User: A loop tryptophan stands out in this site on glutathione peroxidase from Pseudoalteromonas rubra. How does an 80-residue minibinder meet it?

Target: MSAFYDLTIQDLTGEILPLSSYAGKVVMIVNVASECDYTPQYKQLQKTYDTFKDQGFEVLGVPCNQFWAQEPGDAAQIKSFCEKNYAITFKLTEKVDVNGENQCPLYHFLTNERSPKPGQIDWNFEKFIIDKTGQIVERFAPELDPSDKAIQDKIQAYLA

Starting binder: FPYTEREVTSAFKTDAEYLRVLADFNGAFLARGRPSRDIARLYELVRAGEVSTPEAKRQMRIGLRHHLRRIRRIERAEAQ

Here is the predicted structure of the unmutated complex.
Amino acid sequence: MSAFYDLTIQDLTGEILPLSSYAGKVVMIVNVASECDYTPQYKQLQKTYDTFKDQGFEVLGVPCNQFWAQEPGDAAQIKSFCEKNYAITFKLTEKVDVNGENQCPLYHFLTNERSPKPGQIDWNFEKFIIDKTGQIVERFAPELDPSDKAIQDKIQAYLA
Amino acid sequence: FPYTEREVTSAFKTDAEYLRVLADFNGAFLARGRPSRDIARLYELVRAGEVSTPEAKRQMRIGLRHHLRRIRRIERAEAQ
């Protein structure tokens, strides 16, 4: 059983989200921000979620203010922004640190030296895929849009 | 584009140097029809003196490295 399923995080509304709730699902985990050049990727994240959700695909958006302070809002402001501008229906977490001294446990799991995909987060909208058994199987650079065939093909493959 | 990763992460020291570098980043994106709000915002923060702590400067250098790699990807695509 993956250590991924031992983790918890709060969702954007403050409810506890045990990551074991993702057992048997493919999850894309993406650190997000509302004021970034890549913020329009929310559109394609939502489309990707809509395309694959009935096959057991989830998107977990992780708000983070560490890259040029591009997520300054509180939970209510982030929620309003995502709903109003992109009609987001996938899960968002509380705002967390993804790098540094106060890195949240989820991102420690994703990035530590023993991870299959180690190293600090480079920018907003870096993407990880967790497979149906809780293993880290992909890491995509911030600039790669979710609509890219390379990402779409990998999602399809892991869902099979 | 004339800057190296080493230059953007370690060689520049003053706000004036960073403002010139950021103007060059902005020009490179604009010339390709890809205006960057990221670069414009960072320019304004540096101009306002708001990139002054060691942590803020480290975050600036991380962002510059990222955007340099972005420009390099575009340049490689243009060369093909």
């Amino acid at each position: 059983m993956s250590a991924f399923y031992d983790l918890t995080i709060q969702d954007l509304t403050g409810e506890i989200l045990p990551l074991s709730s993702y057992a048997g699902k493919v999850v894309m985990i993406v650190n997000v921000a509302s004021e970034c050049d890549y913020t329009p990727q929310y559109k394609q994240l939502q489309k990707t979620y809509d395309t694959f959700k009935d096959q057991g695909f989830e998107v977990l958006g992780v708000p983070c203010n560490q890259f040029w302070a591009q997520e300054p809002g509180d939970a209510a402001q982030i929620k309003s922004f995502c709903e109003k501008n992109y009609a987001i229906t996938f899960k968002l977490t509380e705002k967390v640190d993804v790098n540094g001294e106060n890195q949240c446990p989820l991102y420690h799991f994703l990035t530590n030296e023993r991870s299959p995909k180690p190293g600090q987060i480079d920018w907003n909208f870096e993407k990880f895929i967790i497979d149906k058994t809780g293993q880290i199987v992909e890491r995509f650079a911030p600039e790669l849009d979710p609509s890219d065939k390379a990402i779409q093909d990998k999602i399809q493959a892991y869902l099979a | 584009f004339p800057y190296t990763e080493r230059e953007v992460t370690s060689a520049f020291k003053t706000d004036a140097e960073y403002l010139r570098v950021l103007a060059d980043f902005n020009g490179a994106f604009l010339a390709r029809g890809r205006p960057s709000r990221d670069i414009a915002r960072l320019y304004e923060l540096v101009r306002a003196g708001e990139v002054s702590t060691p942590e803020a400067k480290r975050q600036m250098r991380i962002g510059l490295r990222h955007h340099l790699r972005r420009i390099r990807r575009i340049e490689r695509a243009e060369a093909q």

Model: All structures here are predicted, and every verdict on binding is computed from them, not measured. The binder's L42 and H67 rest against that tryptophan, W68. Binder residues S36, R37 and D38, where helix 3 begins, hydrogen-bond to target D37, while arginines on helices 3 and 4 pair with the target's acidic E35, D37, D122 and E143. Each round mutates the best binder so far, called the reference.

User: What does I62L do in helix 4?

Model: It is predicted to be beneficial and joins the reference. Isoleucine only grazes target D122, and leucine grazes both that and Q120. Such faint contacts don't explain the gain.

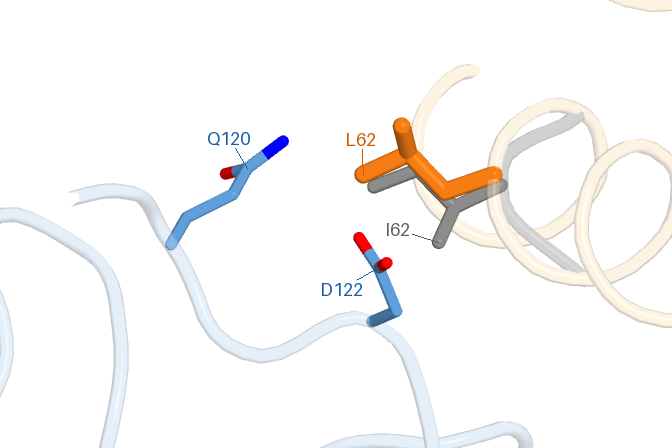
I62L is shown near target Q120 and D122, with the old side chain gray, the new one orange and target residues blue. Dashes in these pictures mark polar contacts in a single prediction; a bond that most other predictions lack is treated as absent in the text.

User: And R37M/I39K, in helix 3?

Model: The pair comes out far behind in the prediction. In the reference, binder R37 bonds to target D37 through the backbone, and I39 lies against target W68. The mutant cannot be placed reliably. A charge beside the tryptophan may be costly, but either mutation could be responsible.

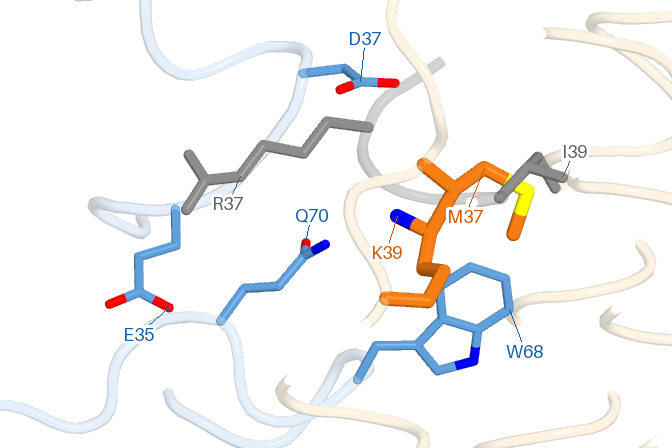
R37M/I39K appears with target E35, D37, W68 and Q70.

User: How does R70K fare in helix 4?

Model: It is a poorer predicted binder. Arginine forms a salt bridge with target D37 and leans on Y38, whereas lysine merely brushes Y38. Charge is preserved, so arginine's reach and flat tip probably matter.

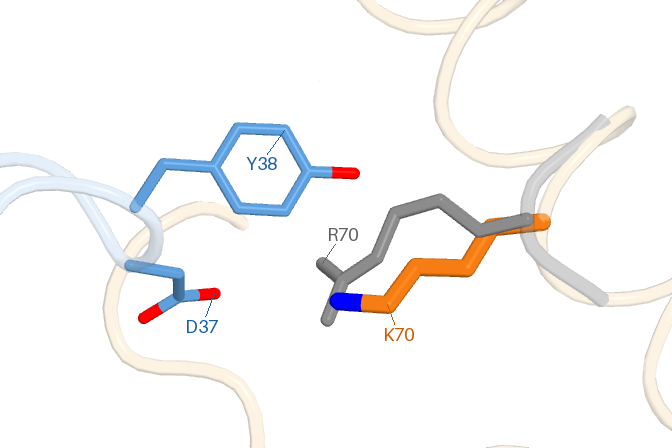
R70K is drawn beside target D37 and Y38.

User: What about R65H, on the same helix?

Model: It is predicted to be deleterious. The salt bridge to target D122 disappears, and histidine finds no lasting contact, plausibly because it is shorter and mostly uncharged.

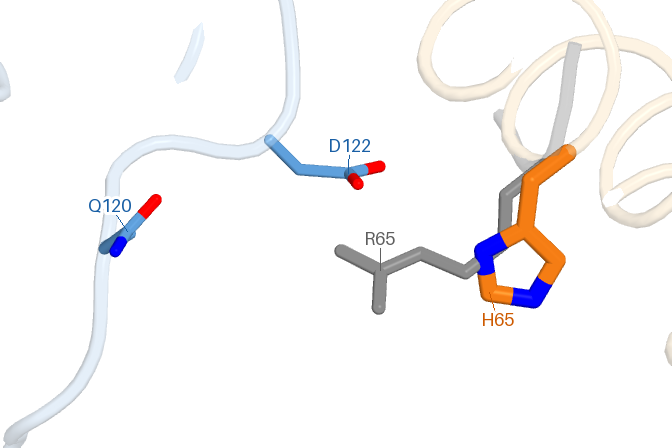
R65H is shown with target Q120 and D122.

User: What happens with D38A/R70K?

Model: This is a much poorer predicted binder, with no dependable placement. The reference's D38 hydrogen-bonds to target D37 and Q70 and nestles against W68 and W123. Alanine has no side-chain hydrogen bonds to offer. R70K alone costs less, which suggests that D38A adds damage.

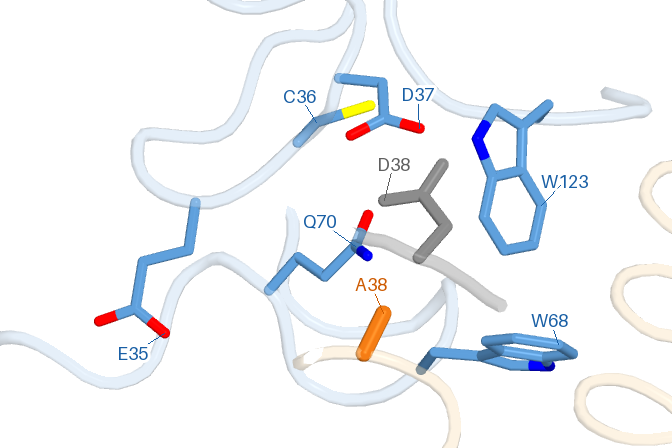
D38A appears among target D37, W68, Q70 and W123.

User: And R69I, in helix 4?

Model: The prediction puts it far behind. Arginine's salt bridge with target D122 gives way to a glancing touch on E143. Together with R65H, this suggests that the target's D122 favors having both arginines nearby.

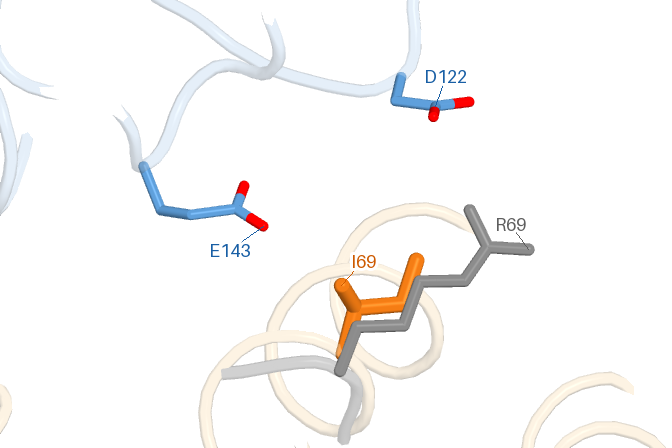
R69I is drawn with target D122 and E143.

User: How does the round with L62V/R73L go?

Model: It comes out behind in the prediction. Valine now presses on target D122, and leucine keeps contact with target E143 but cannot form arginine's salt bridge. Binder I39 also leaves target W68. The lost charge pair is a plausible cause, though neither mutation is tested alone.

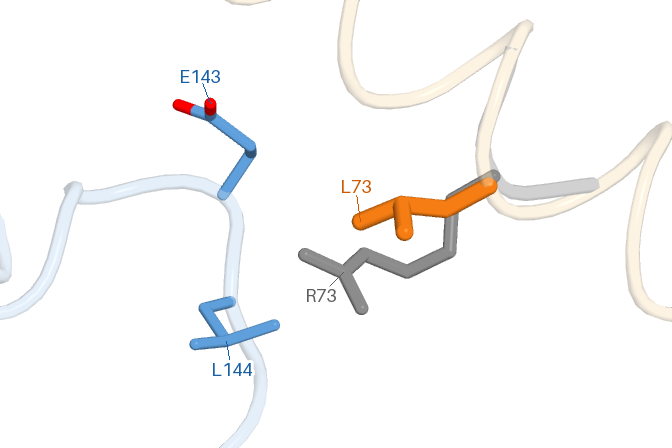
R73L is shown near target E143 and L144, with the old binder laid onto the new pose.

User: What of I39L/H66V, spanning helices 3 and 4?

Model: Together they are predicted to be deleterious. Leucine only skims target W68, where isoleucine sits snugly. Valine retains histidine's contact with target Y38 and W123, but loses P142 and the hydrogen bond to Y38. Elsewhere, binder H67 trades the target's tryptophans for a bond to D37, binder R69 reaches target E143, and binder R41 loses its salt bridge, so the cause is hard to locate.

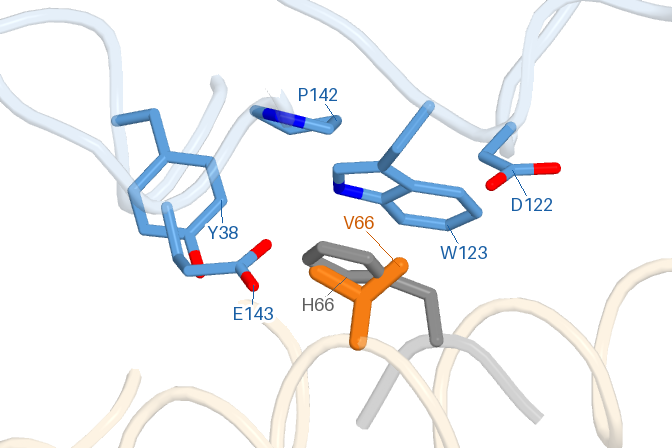
H66V appears with target Y38, W123 and P142.

User: And S36Y/D38R, where the loop enters helix 3?

Model: That gives a far poorer predicted binder. Both original residues hydrogen-bond to target D37. Tyrosine turns instead to target W68 and Q70, and arginine to E35. The binder's R37 and Q59 lose backbone hydrogen bonds, and R41 its salt bridge. Adding positive charge near this acidic patch apparently cannot replace a fitted polar network.

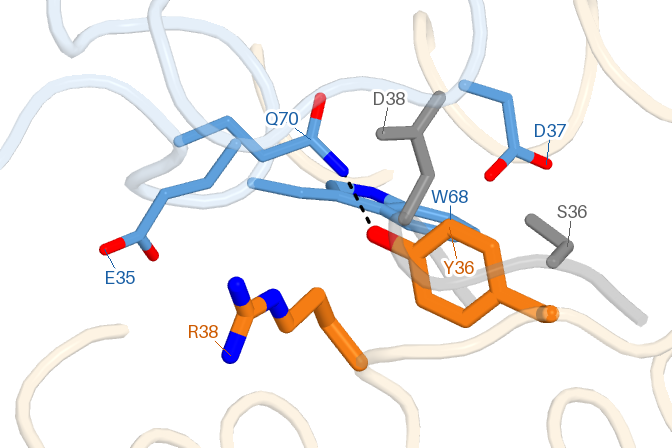
S36Y/D38R is drawn with target E35, D37, W68 and Q70, the old binder overlaid on the new pose.

User: What does D38T do by itself?

Model: It is predicted to be strongly deleterious. Threonine still hydrogen-bonds to target D37 and Q70 and touches W68, but the backbone bonds with D37 and the contact with W123 vanish, as does binder R41's bridge to target E35. Aspartate's geometry seems to outweigh the drawback of sitting near another acid.

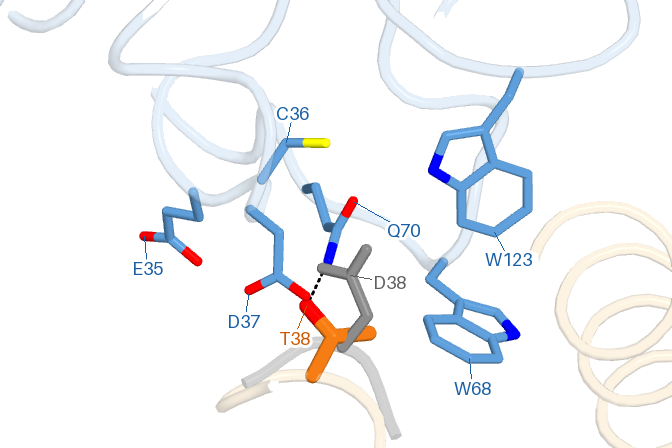
D38T is shown among target D37, W68, Q70 and W123.

User: How about R37V/H67N?

Model: This pair falls far behind in the prediction. Valine preserves the backbone bond to target D37. On helix 4, histidine lies against target W68 and W123, while asparagine scarcely reaches W68. Losing the ring may hurt, as may losing a positive charge near the target's acids.

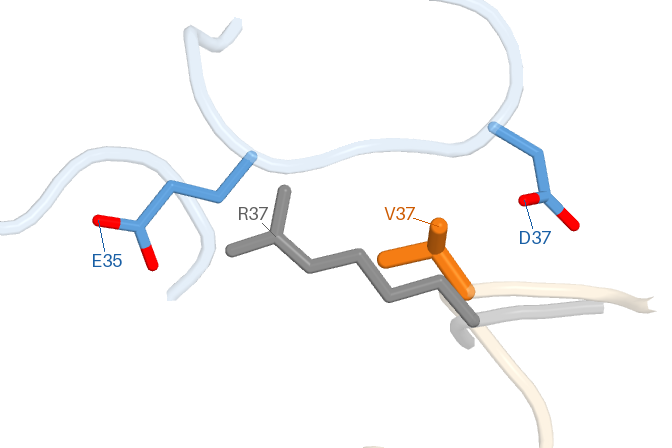
R37V appears beside target E35 and D37.

User: And R41F/L64R, on helices 3 and 4?

Model: Predicted binding is much poorer, and no trustworthy pose emerges. The mutations remove an arginine paired with target E35 and a leucine touching target W68. Both look chemically mismatched, but their effects cannot be separated.

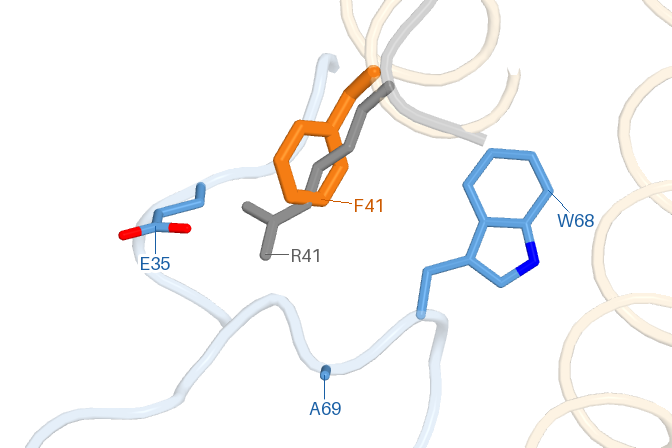
R41F is drawn with target E35, W68 and A69.

User: What comes of L62D/L64I?

Model: The design comes out behind in the prediction. Aspartate still grazes target Q120, while isoleucine loosens the contact with target W68. Binder H66 gains a hydrogen bond to target D122, but binder R65 loses its bridge there and I39 slips off the tryptophan. The new acid may compete for R65.

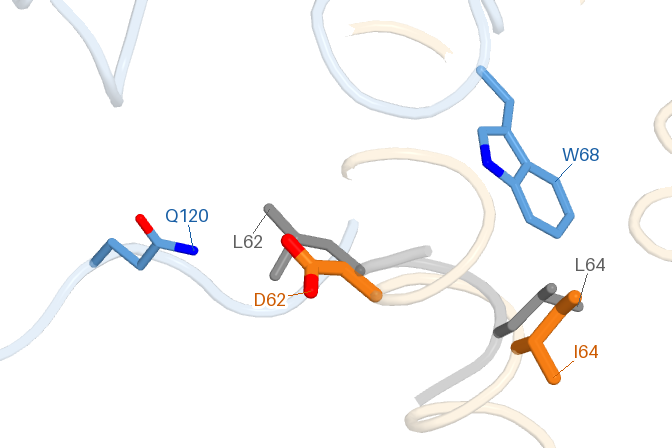
L62D/L64I is shown near target W68 and Q120.

User: And D38N/R58F?

Model: It is predicted to be highly deleterious, leaving the binder's placement uncertain. Binder R58, in helix 4, makes only fleeting contact with target Q120, whereas D38 is closely engaged with target D37 and Q70. That makes D38N the likelier cause, although this round doesn't isolate it.

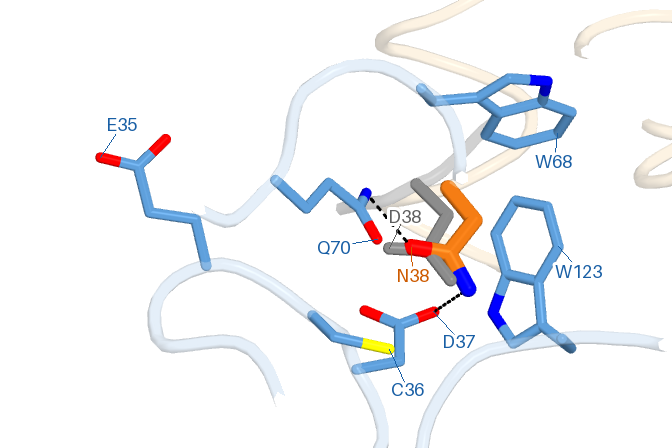
D38N appears with target D37, W68, Q70 and W123.

User: What about L42G/Q59R, on helices 3 and 4?

Model: It comes out far ahead in the prediction and becomes the reference. Glycine gives up most of leucine's contact with target W68, while arginine keeps the backbone bond to W68 and adds contact with target Q66. Binder L22 now meets W68, and binder R37 engages target E35 and C36. Meanwhile, the binder's D38 and H67 leave W68, and its R70 leaves target Y38. Removing bulk may let the tryptophan settle differently, but neither mutation can take sole credit.

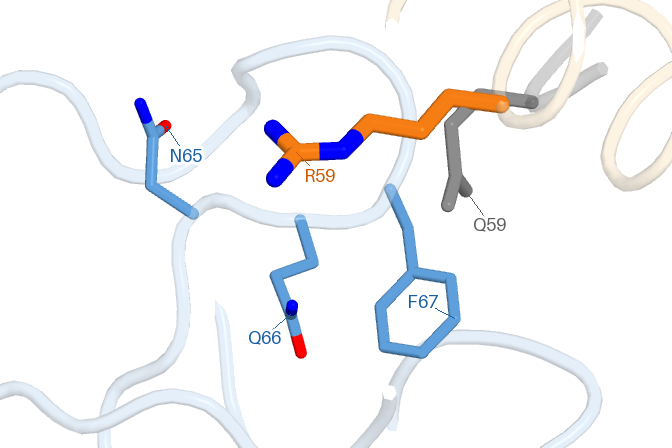
Q59R is drawn beside target N65, Q66 and F67.

User: And A16E, in helix 2?

Model: It is predicted to be neutral, so the reference stands. Neither alanine nor glutamate makes steady contact with the target.

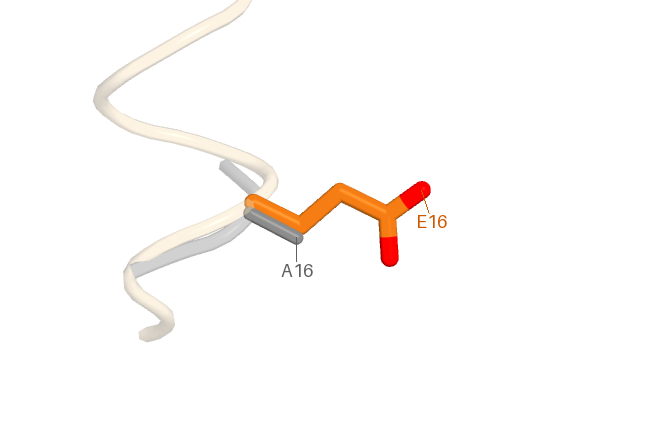
A16E is shown with no target residue close enough to draw.

User: Which design is best overall?

Model: The one carrying L42G/Q59R/I62L, a far better predicted binder than the start, with a confidently modelled interface.

Its sequence is: FPYTEREVTSAFKTDAEYLRVLADFNGAFLARGRPSRDIARGYELVRAGEVSTPEAKRRMRLGLRHHLRRIRRIERAEAQ

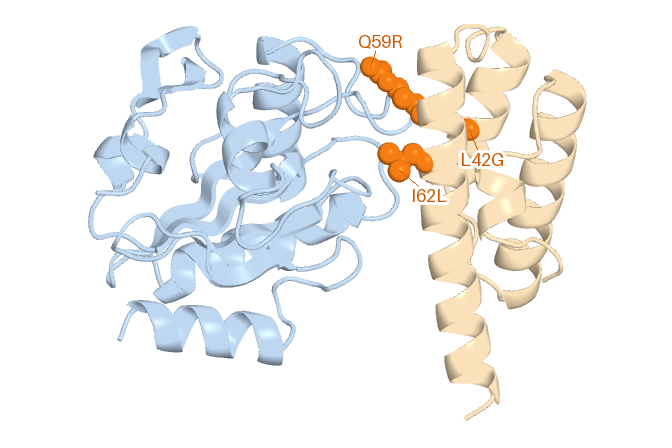
The final complex shows the target in pale blue and the binder in pale orange, with changed side chains as orange spheres.

User: What does this target want from a binder?

Model: The predictions favor a nonpolar pocket around target W68, lined by binder L22, I39, L45, M60 and L64. They also favor glycine at binder position 42 together with arginine at 59, and leucine at 62, which ends up against target F67.

Target D37 takes hydrogen bonds from binder S36, R37 and D38, and every design replacing D38 falls far behind. Arginines suit the target's acids: binder R41 for E35, R70 for D37, R65 and R69 for D122, and R73 for E143. The binder's H66 and H67 cover the target's Y38 and W123 patch, though their support, like that for R41 and R73, comes from combined mutations.

The predictions argue against shortening those arginines, putting charges at binder positions 39 and 64, or trusting a swap at 38 or 70 because it looks conservative.